Substitutions in a minibinder against a SnoaL-like domain protein

A tryptophan on one of the target's helices was the landmark of this site, lying among nonpolar side chains near a strand and a largely polar loop. The target was a SnoaL-like domain-containing protein from leotiomyceta, and the binder was a three-helix minibinder of 72 residues. All structures and outcomes here came from prediction, and none was checked by experiment.

Target sequence: MVSADHIRAIFEPIARGDMASFWPHVEPDVDWTVKEFQQGTRPLSSTWAGPLHLVVQNIIVDGNQAAVELKAVDTTTKSGDPFPNEYTWVLGFNDNGKIATVRAYMDTDLVTRVIEKNS

Starting binder sequence: SLEEIAESLYRAFLRFRRSGKRLEHLEFYQKVAGLLQQSMLYENSPPPEEMMEVITSKAERYMKEIEEILAQ

The predicted pose of the binder on its target:
């Protein structure tokens, strides 16, 4: 069973763009899916001026599953526009306490518009 | 490199999306999009070596599977 406090601690470094502290909590072979309806995710090198800064907005926990609502803050595109995207990541934790599944939901219209403007 | 692999996967993903076959293979489509999201998140914060190896292997496997779907 996971707690909201544990999940906040896992995600807190991401608010400052520090994904390196997040990855150790994730299984190398994580089952990560994006529930995208229209447009794909951009390649690594072309859209964002720096790392995403994702701030936890809400956490709902049930056993070894959690829904984490996130908002991108202080994040801009290479064109200099703000990128205030919002996400929900539904996490599944395994018996080792690591994230083994992620189902990612996001504002796909905003992502599409940003990709089109910056490509 | 991760950047080159992510770019190649992204180009294959766009071909997959444009093919009109994504609904027949929706779960796989969502996994490809998921790997692309992971790759984007690594941009300034590279993952541990073990995770990097898994990402690379998955990307190669997914690109091959996309090409098989497109050849149908």
């Amino acid at each position: 069973m996971v707690s909201a406090d544990h999940i906040r601690a896992i995600f807190e470094p991401i608010a400052r763009g520090d994904m390196a502290s997040f990855w150790p909590h994730v299984e190398p072979d994580v089952d990560w899916t994006v529930k995208e309806f229209q447009q794909g995710t951009r390649p690594l090198s072309s859209t964002w001026a720096g790392p995403l800064h994702l701030v936890v907005q809400n956490i709902i926990v049930d056993g070894n599953q959690a829904a984490v609502e996130l908002k991108a803050v202080d994040t801009t595109t290479k064109s200099g526009d703000p990128f205030p995207n919002e996400y929900t990541w539904v996490l599944g934790f395994n018996d080792n306490g690591k994230i083994a599944t992620v189902r990612a939901y996001m504002d796909t219209d905003l992502v599409t518009r940003v990709i089109e403007k910056n490509s | 490199s991760l950047e080159e692999i992510a770019e190649s996967l992204y180009r294959a993903f766009l071909r997959f999306r444009r093919s009109g076959k994504r609904l027949e293979h929706l779960e796989f489509y969502q996994k490809v999009a998921g790997l692309l999201q992971q790759s984007m998140l690594y941009e300034n914060s590279p993952p541990p070596e073990e995770m990097m190896e898994v990402i690379t292997s998955k990307a190669e496997r997914y690109m091959k599977e996309i090409e098989e779907i497109l050849a149908q």

In the starting model, binder helix 2 ran along target Trp32, Thr33 and Val34. The following loop and the beginning of helix 3 gathered around the landmark, target Trp23, while helix 1 lay against the target between Gln39 and Ser45. Each mutant was made from the running best and compared with it.

The first substitution, G34A, added a methyl group in helix 2, where binder Gly34 only grazed target Trp32, Thr33 and Val34. The mutant ranked worse than the starting design and was set aside. Alanine rested against the same target residues, and binder Gln30 gained packing against target Lys35, but binder Ala33 lost touch with target Val34. Even a methyl group may have kept the helix from settling against the strand.

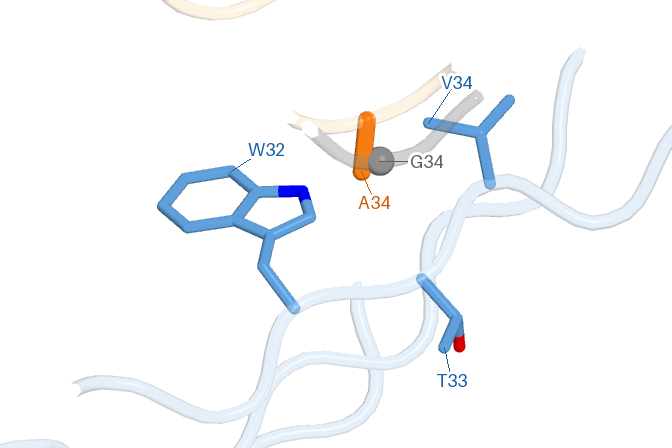
G34A beside target Trp32, Thr33 and Val34, with the old side chain in gray, the new one in orange and target residues in blue. Only one of the repeated predictions is pictured each time, with dashes for its possible hydrogen bonds; some don't hold up in repeat predictions, and the text doesn't count them.

L14E put an acid in place of binder Leu14, a helix 1 residue with no consistent target contact. It was predicted to strengthen binding, and the mutant became the running best. Glu14 brushed target Gln39 and Gly40, and binder Tyr29 gained a hydrogen bond to the backbone of target Gln38. A polar side chain probably suited the edge of this polar loop better than leucine did.

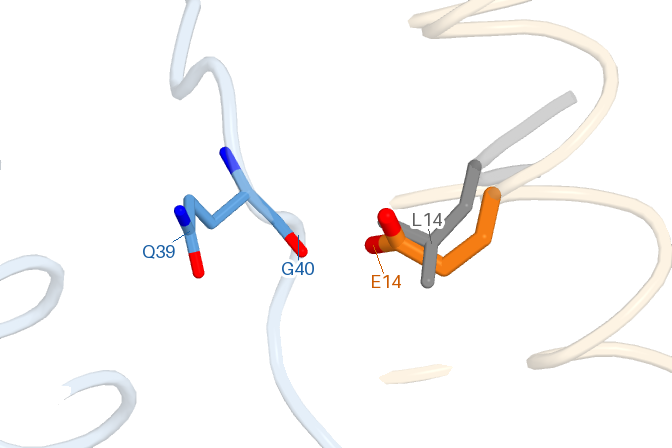
L14E with target Gln39 and Gly40.

Binder Tyr10, also in helix 1, lay against target Arg42 and Pro43, and Y10F removed its hydroxyl. The substitution was predicted to be neutral and was not kept. Phenylalanine held those contacts and added target Thr41, while binder Ser45 gained a hydrogen bond to the backbone of target Gly17. The ring seemed to do most of the work in this background.

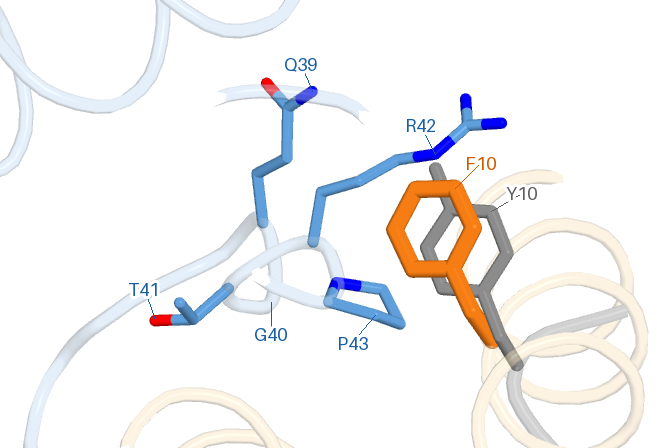
Y10F with the target segment from Gln39 to Pro43.

Y42A trimmed binder Tyr42, which leaned on target Trp23 from late in helix 2. This mutant scored above the running best and replaced it. Alanine still reached Trp23, and binder Gln38 now met that ring too, although binder Arg17 and Tyr29 lost their contacts with target Gln38. The smaller residue may have let the helix fit more closely around the tryptophan.

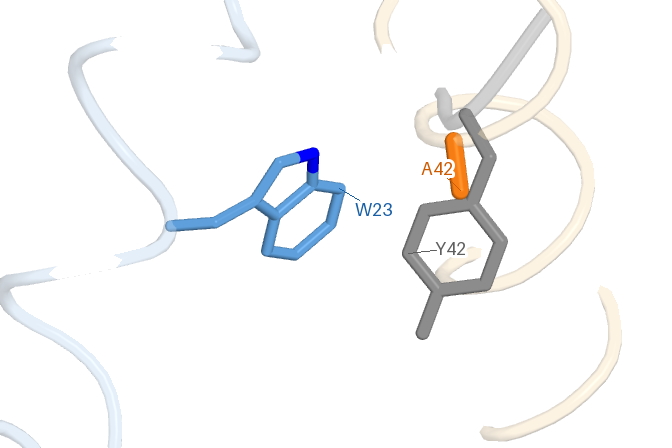
Y42A next to target Trp23.

In helix 3, I69V shortened binder Ile69, which had no lasting contact with the target. The mutant ranked about level with the running best, so isoleucine stayed. Valine was equally uninvolved, as might be expected so far from the interface, and new packing between binder Lys31 and target Thr33 brought no evident benefit.

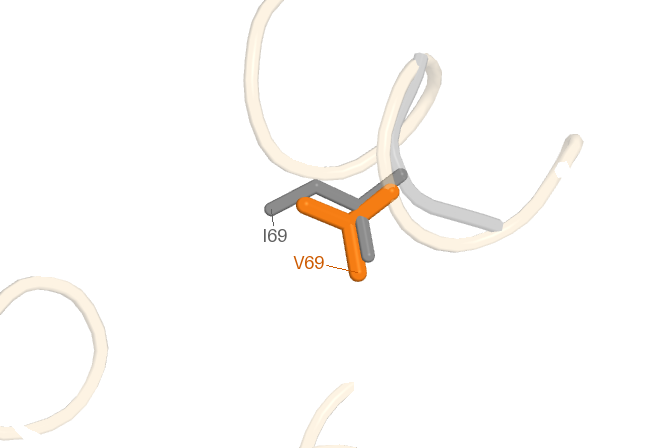
I69V, with no target residue near enough to be drawn.

E7Q took the charge off binder Glu7 in helix 1, which formed a salt bridge with target Arg42. Predicted binding was essentially unchanged, and the substitution was dropped. Glutamine only skimmed target Pro43 and Ser45, while binder Glu43 picked up a contact with target Leu44. The salt bridge was probably worth little, as is common for ion pairs that compete with water.

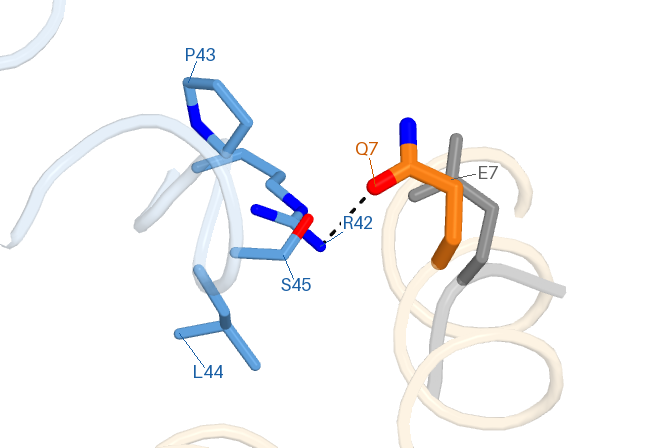
E7Q with target Arg42, Pro43, Leu44 and Ser45.

G34I placed a branched side chain at binder Gly34, which was in faint contact with target Trp32, Thr33 and Val34. The mutant ranked far worse and was discarded. It could not be placed reliably on the target, so no new contacts could be described. The likely cause was a lack of room for isoleucine between helix and strand.

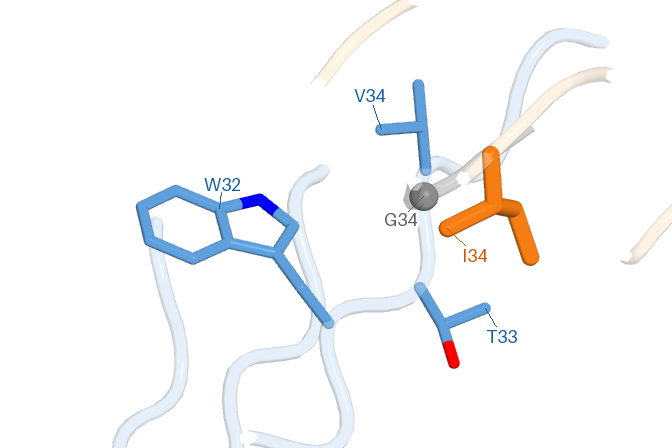
G34I with target Trp32, Thr33 and Val34.

E3K reversed the charge of binder Glu3 in helix 1, which had hydrogen-bonded to target Ser45 in the starting design but had no stable partner in the running best. The mutant scored about the same and was not adopted. Lysine found no partner either, and the salt bridge from binder Glu7 to target Arg42 disappeared, again suggesting that this pair mattered little.

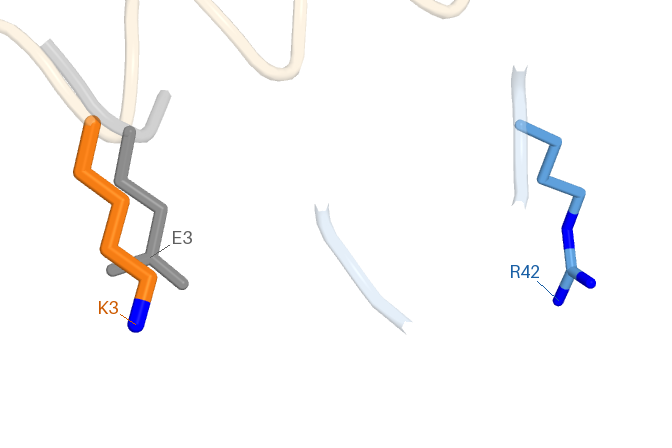
E3K near target Arg42.

S45V changed the loop after helix 2. There, binder Ser45 hydrogen-bonded to the backbone of target Gly17 and Met19, sat against Met19 and Ala20, and bonded to Trp23 through its own backbone. The substitution was predicted to be deleterious, and serine was retained. Valine preserved the packing and the bond to Trp23 but had no hydroxyl to offer the target backbone. That loss apparently outweighed new contacts from binder Phe13 to target Gln39 and from binder Leu23 and Leu26 to target Phe37.

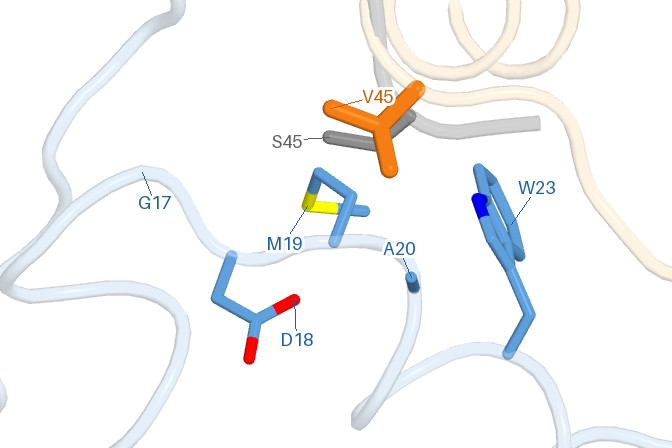
S45V with target Gly17, Asp18, Met19, Ala20 and Trp23.

In the same loop, P47I replaced binder Pro47, which rested on target Trp23. The mutant ranked neither better nor worse, and proline stayed. Isoleucine also covered the tryptophan, and binder Arg17 gained a salt bridge, a hydrogen bond and packing along target Glu36 to Gln38. However, binder Leu41 left target Met19, and binder Ser45 lost its backbone bond to Trp23. The gains and losses may have cancelled.

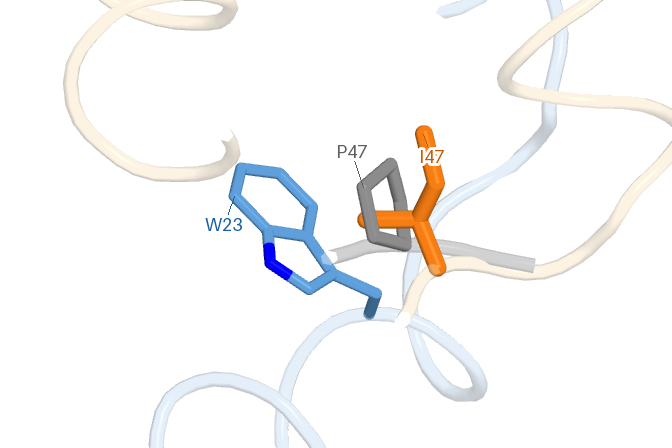
P47I beside target Trp23.

Binder Gln37 in helix 2 hydrogen-bonded to target Trp32 and touched Val34, and Q37M exchanged its amide for a thioether. The change was predicted to be neutral and was not carried forward. Methionine gave up the hydrogen bond, kept Val34 and reached target Met106, while binder Lys58 gained a salt bridge with target Asp29. The added contacts plausibly made up for the missing bond.

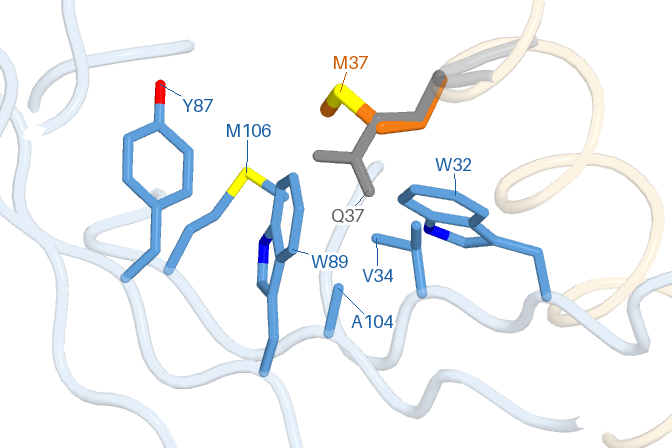
Q37M among target Trp32, Val34, Tyr87, Trp89, Ala104 and Met106.

G34Y introduced an aromatic ring where binder Gly34 lightly met target Trp32, Thr33 and Val34. This mutant was expected to be a much weaker binder and was rejected. Tyrosine pressed against target Val30, Trp32 and Val34, and the binder moved on the target. Some contacts formed elsewhere, but binder Ala33 parted from target Val34, binder Gln37 lost its bond to target Trp32, and binder Glu7 lost its salt bridge. The ring seemed to fit only by displacing the helix.

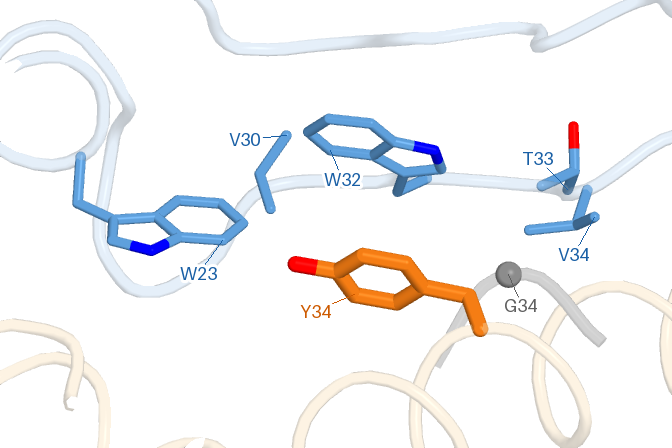
G34Y with target Trp23, Val30, Trp32, Thr33 and Val34.

One position along helix 2, L35S put a small polar residue at binder Leu35, which made only glancing contact with target Trp32. The substitution was predicted to be beneficial and joined L14E+Y42A in the running best. Serine touched Trp32 just as lightly, and the new contacts appeared in helix 1. The backbone of binder Glu3 hydrogen-bonded to target Arg42, binder Tyr10 met target Phe37, and binder Glu14 settled against target Gln39. Removing bulk may have helped the binder seat itself, though the local contacts did not explain the gain.

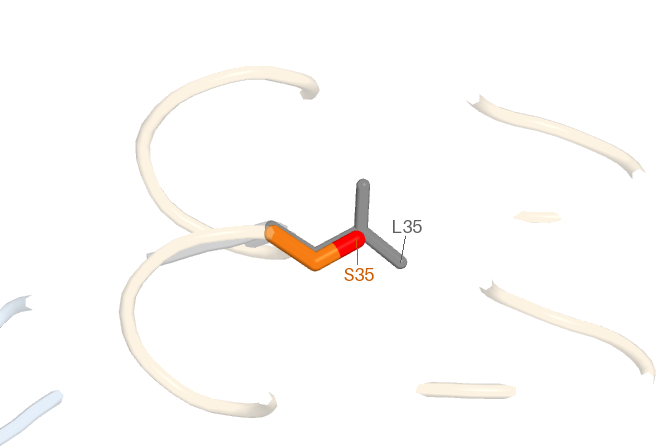
L35S, with no target residue close enough to be shown.

P46K exchanged binder Pro46, a loop residue just within reach of target Ala20 and Trp23, for lysine. The mutant scored below the running best and was not kept. Lysine made no persistent target contact. Binder Phe13 gained a contact with target Gly40 and binder Ser45 a hydrogen bond to Trp23, but binder Glu3 lost its bond to target Arg42, and binder Tyr10 let go of target Phe37 and Gly40. Proline's rigidity had perhaps helped to hold the binder in position.

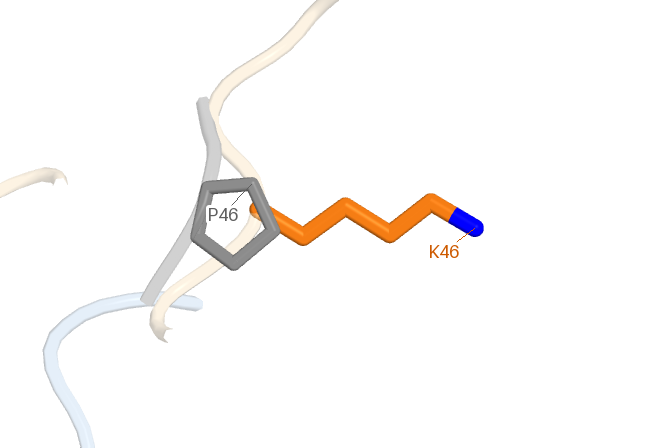
P46K, with no target residue within drawing distance.

P47A put alanine where the ring of binder Pro47 lay on target Trp23. It was predicted to weaken binding, so proline remained. Alanine still touched Trp23, but binder Glu3 and Tyr10 lost the same contacts as with P46K, despite some new packing elsewhere. Since isoleucine had been tolerated in an earlier background, this position probably needed nonpolar bulk more than proline itself.

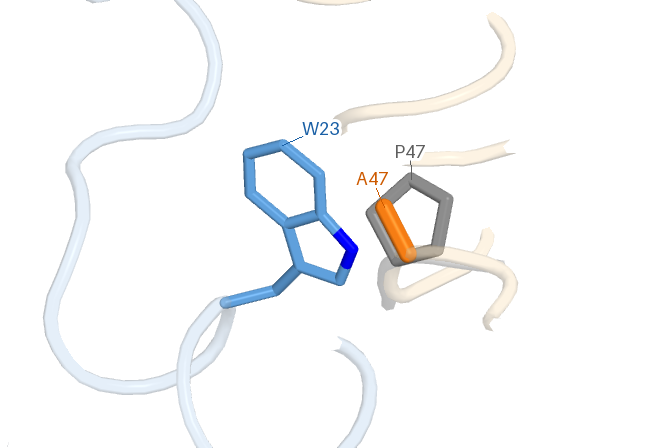
P47A next to target Trp23.

In helix 3, E50L swapped an acid for a hydrophobic residue at binder Glu50, which sat against target Pro28. The mutant scored far below the running best and was discarded. The prediction gave no dependable placement on the target. The contact with Pro28 did not explain so large an effect, although glutamate may have helped to stabilize the start of helix 3, where negative charge is generally favorable.

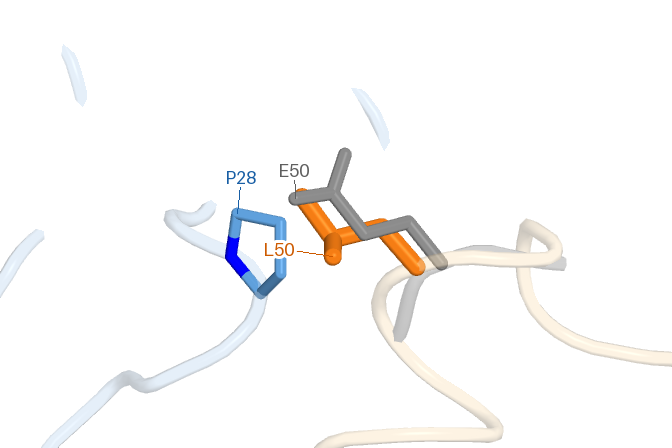
E50L laid onto the earlier design's pose, with target Pro28.

S45A removed the hydroxyl of binder Ser45, the loop residue that bonded to the backbone of target Gly17 and Met19 and also contacted Ala20 and Trp23. The mutant was expected to be a weaker binder and was not adopted. Like valine, alanine kept the packing and the backbone bond to Trp23 but lost the bonds to Gly17 and Met19. The helix 1 contacts gained with L35S also vanished. With both a smaller and a larger nonpolar residue ranking worse, the hydroxyl was the likely requirement.

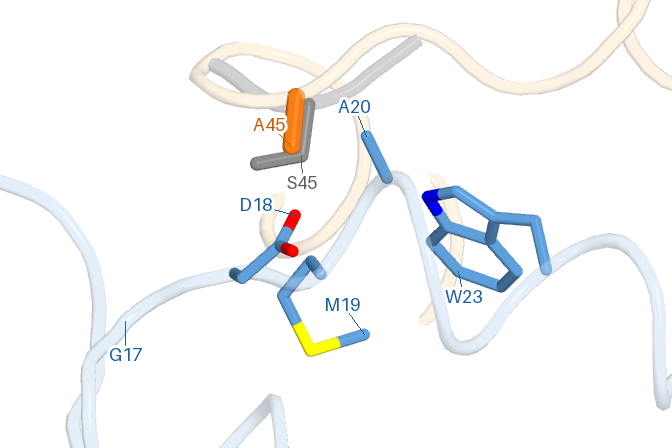
S45A with target Gly17, Asp18, Met19, Ala20 and Trp23.

G34L set leucine at binder Gly34, which still only brushed target Trp32, Thr33 and Val34. The substitution was predicted to be strongly deleterious, and glycine stayed. No trustworthy bound arrangement emerged. Alanine had ranked worse here and isoleucine, tyrosine and leucine far worse, a pattern consistent with a gap too narrow for a side chain.

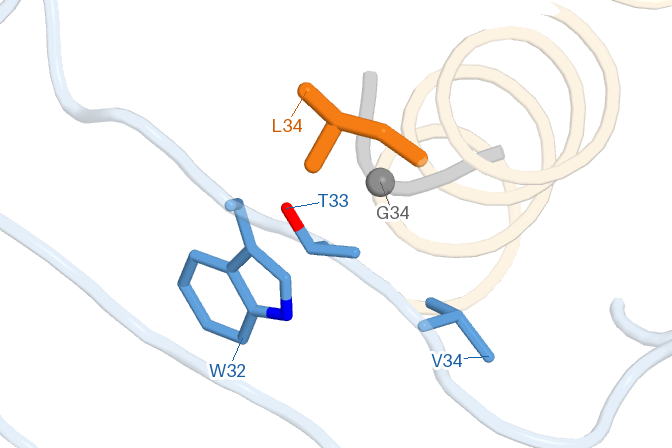
G34L with target Trp32, Thr33 and Val34.

The best design overall was L14E+Y42A+L35S. It ranked far better than the starting design, and its interface was predicted with confidence.

Final binder sequence: SLEEIAESLYRAFERFRRSGKRLEHLEFYQKVAGSLQQSMLAENSPPPEEMMEVITSKAERYMKEIEEILAQ

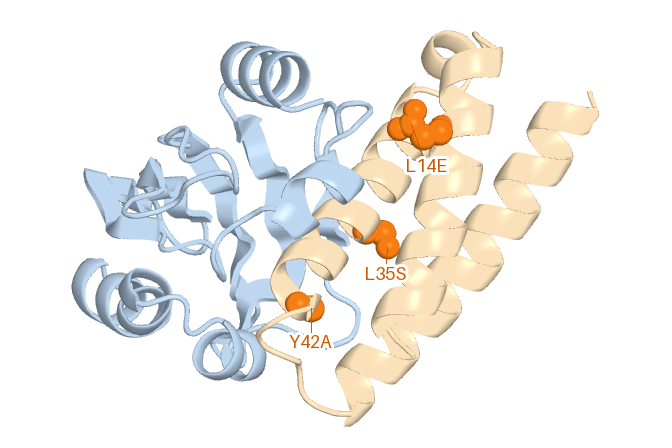
The whole final complex, with the target in pale blue, the binder in pale orange and the side chains that differ from the start as orange spheres.

Taken together, the predictions favored a binder whose helix 2 lay close along target Trp32 to Val34, with glycine at binder position 34 and serine in preference to leucine at 35. Binder Gln30 and Gln37 hydrogen-bonded to this stretch, though methionine served about as well at 37, and binder Lys31 paired with target Asp31. Around target Trp23, they favored alanine over tyrosine at binder position 42, a serine hydroxyl at 45, proline at 46 and proline or isoleucine at 47. Binder Leu41 and Met51 supplied further nonpolar contact with that ring but were never varied.

Along target Glu36 to Pro43, the favored binder had an aromatic ring at position 10, glutamate in preference to leucine at 14, and arginines, left untested, at 17 and 22 facing target Glu36. The charges at binder positions 3 and 7 mattered little when changed. The things to avoid in the binder, according to the predictions, were a side chain at 34, especially a large one, leucine in place of Glu50, loss of the Ser45 hydroxyl, lysine at 46 and alanine at 47.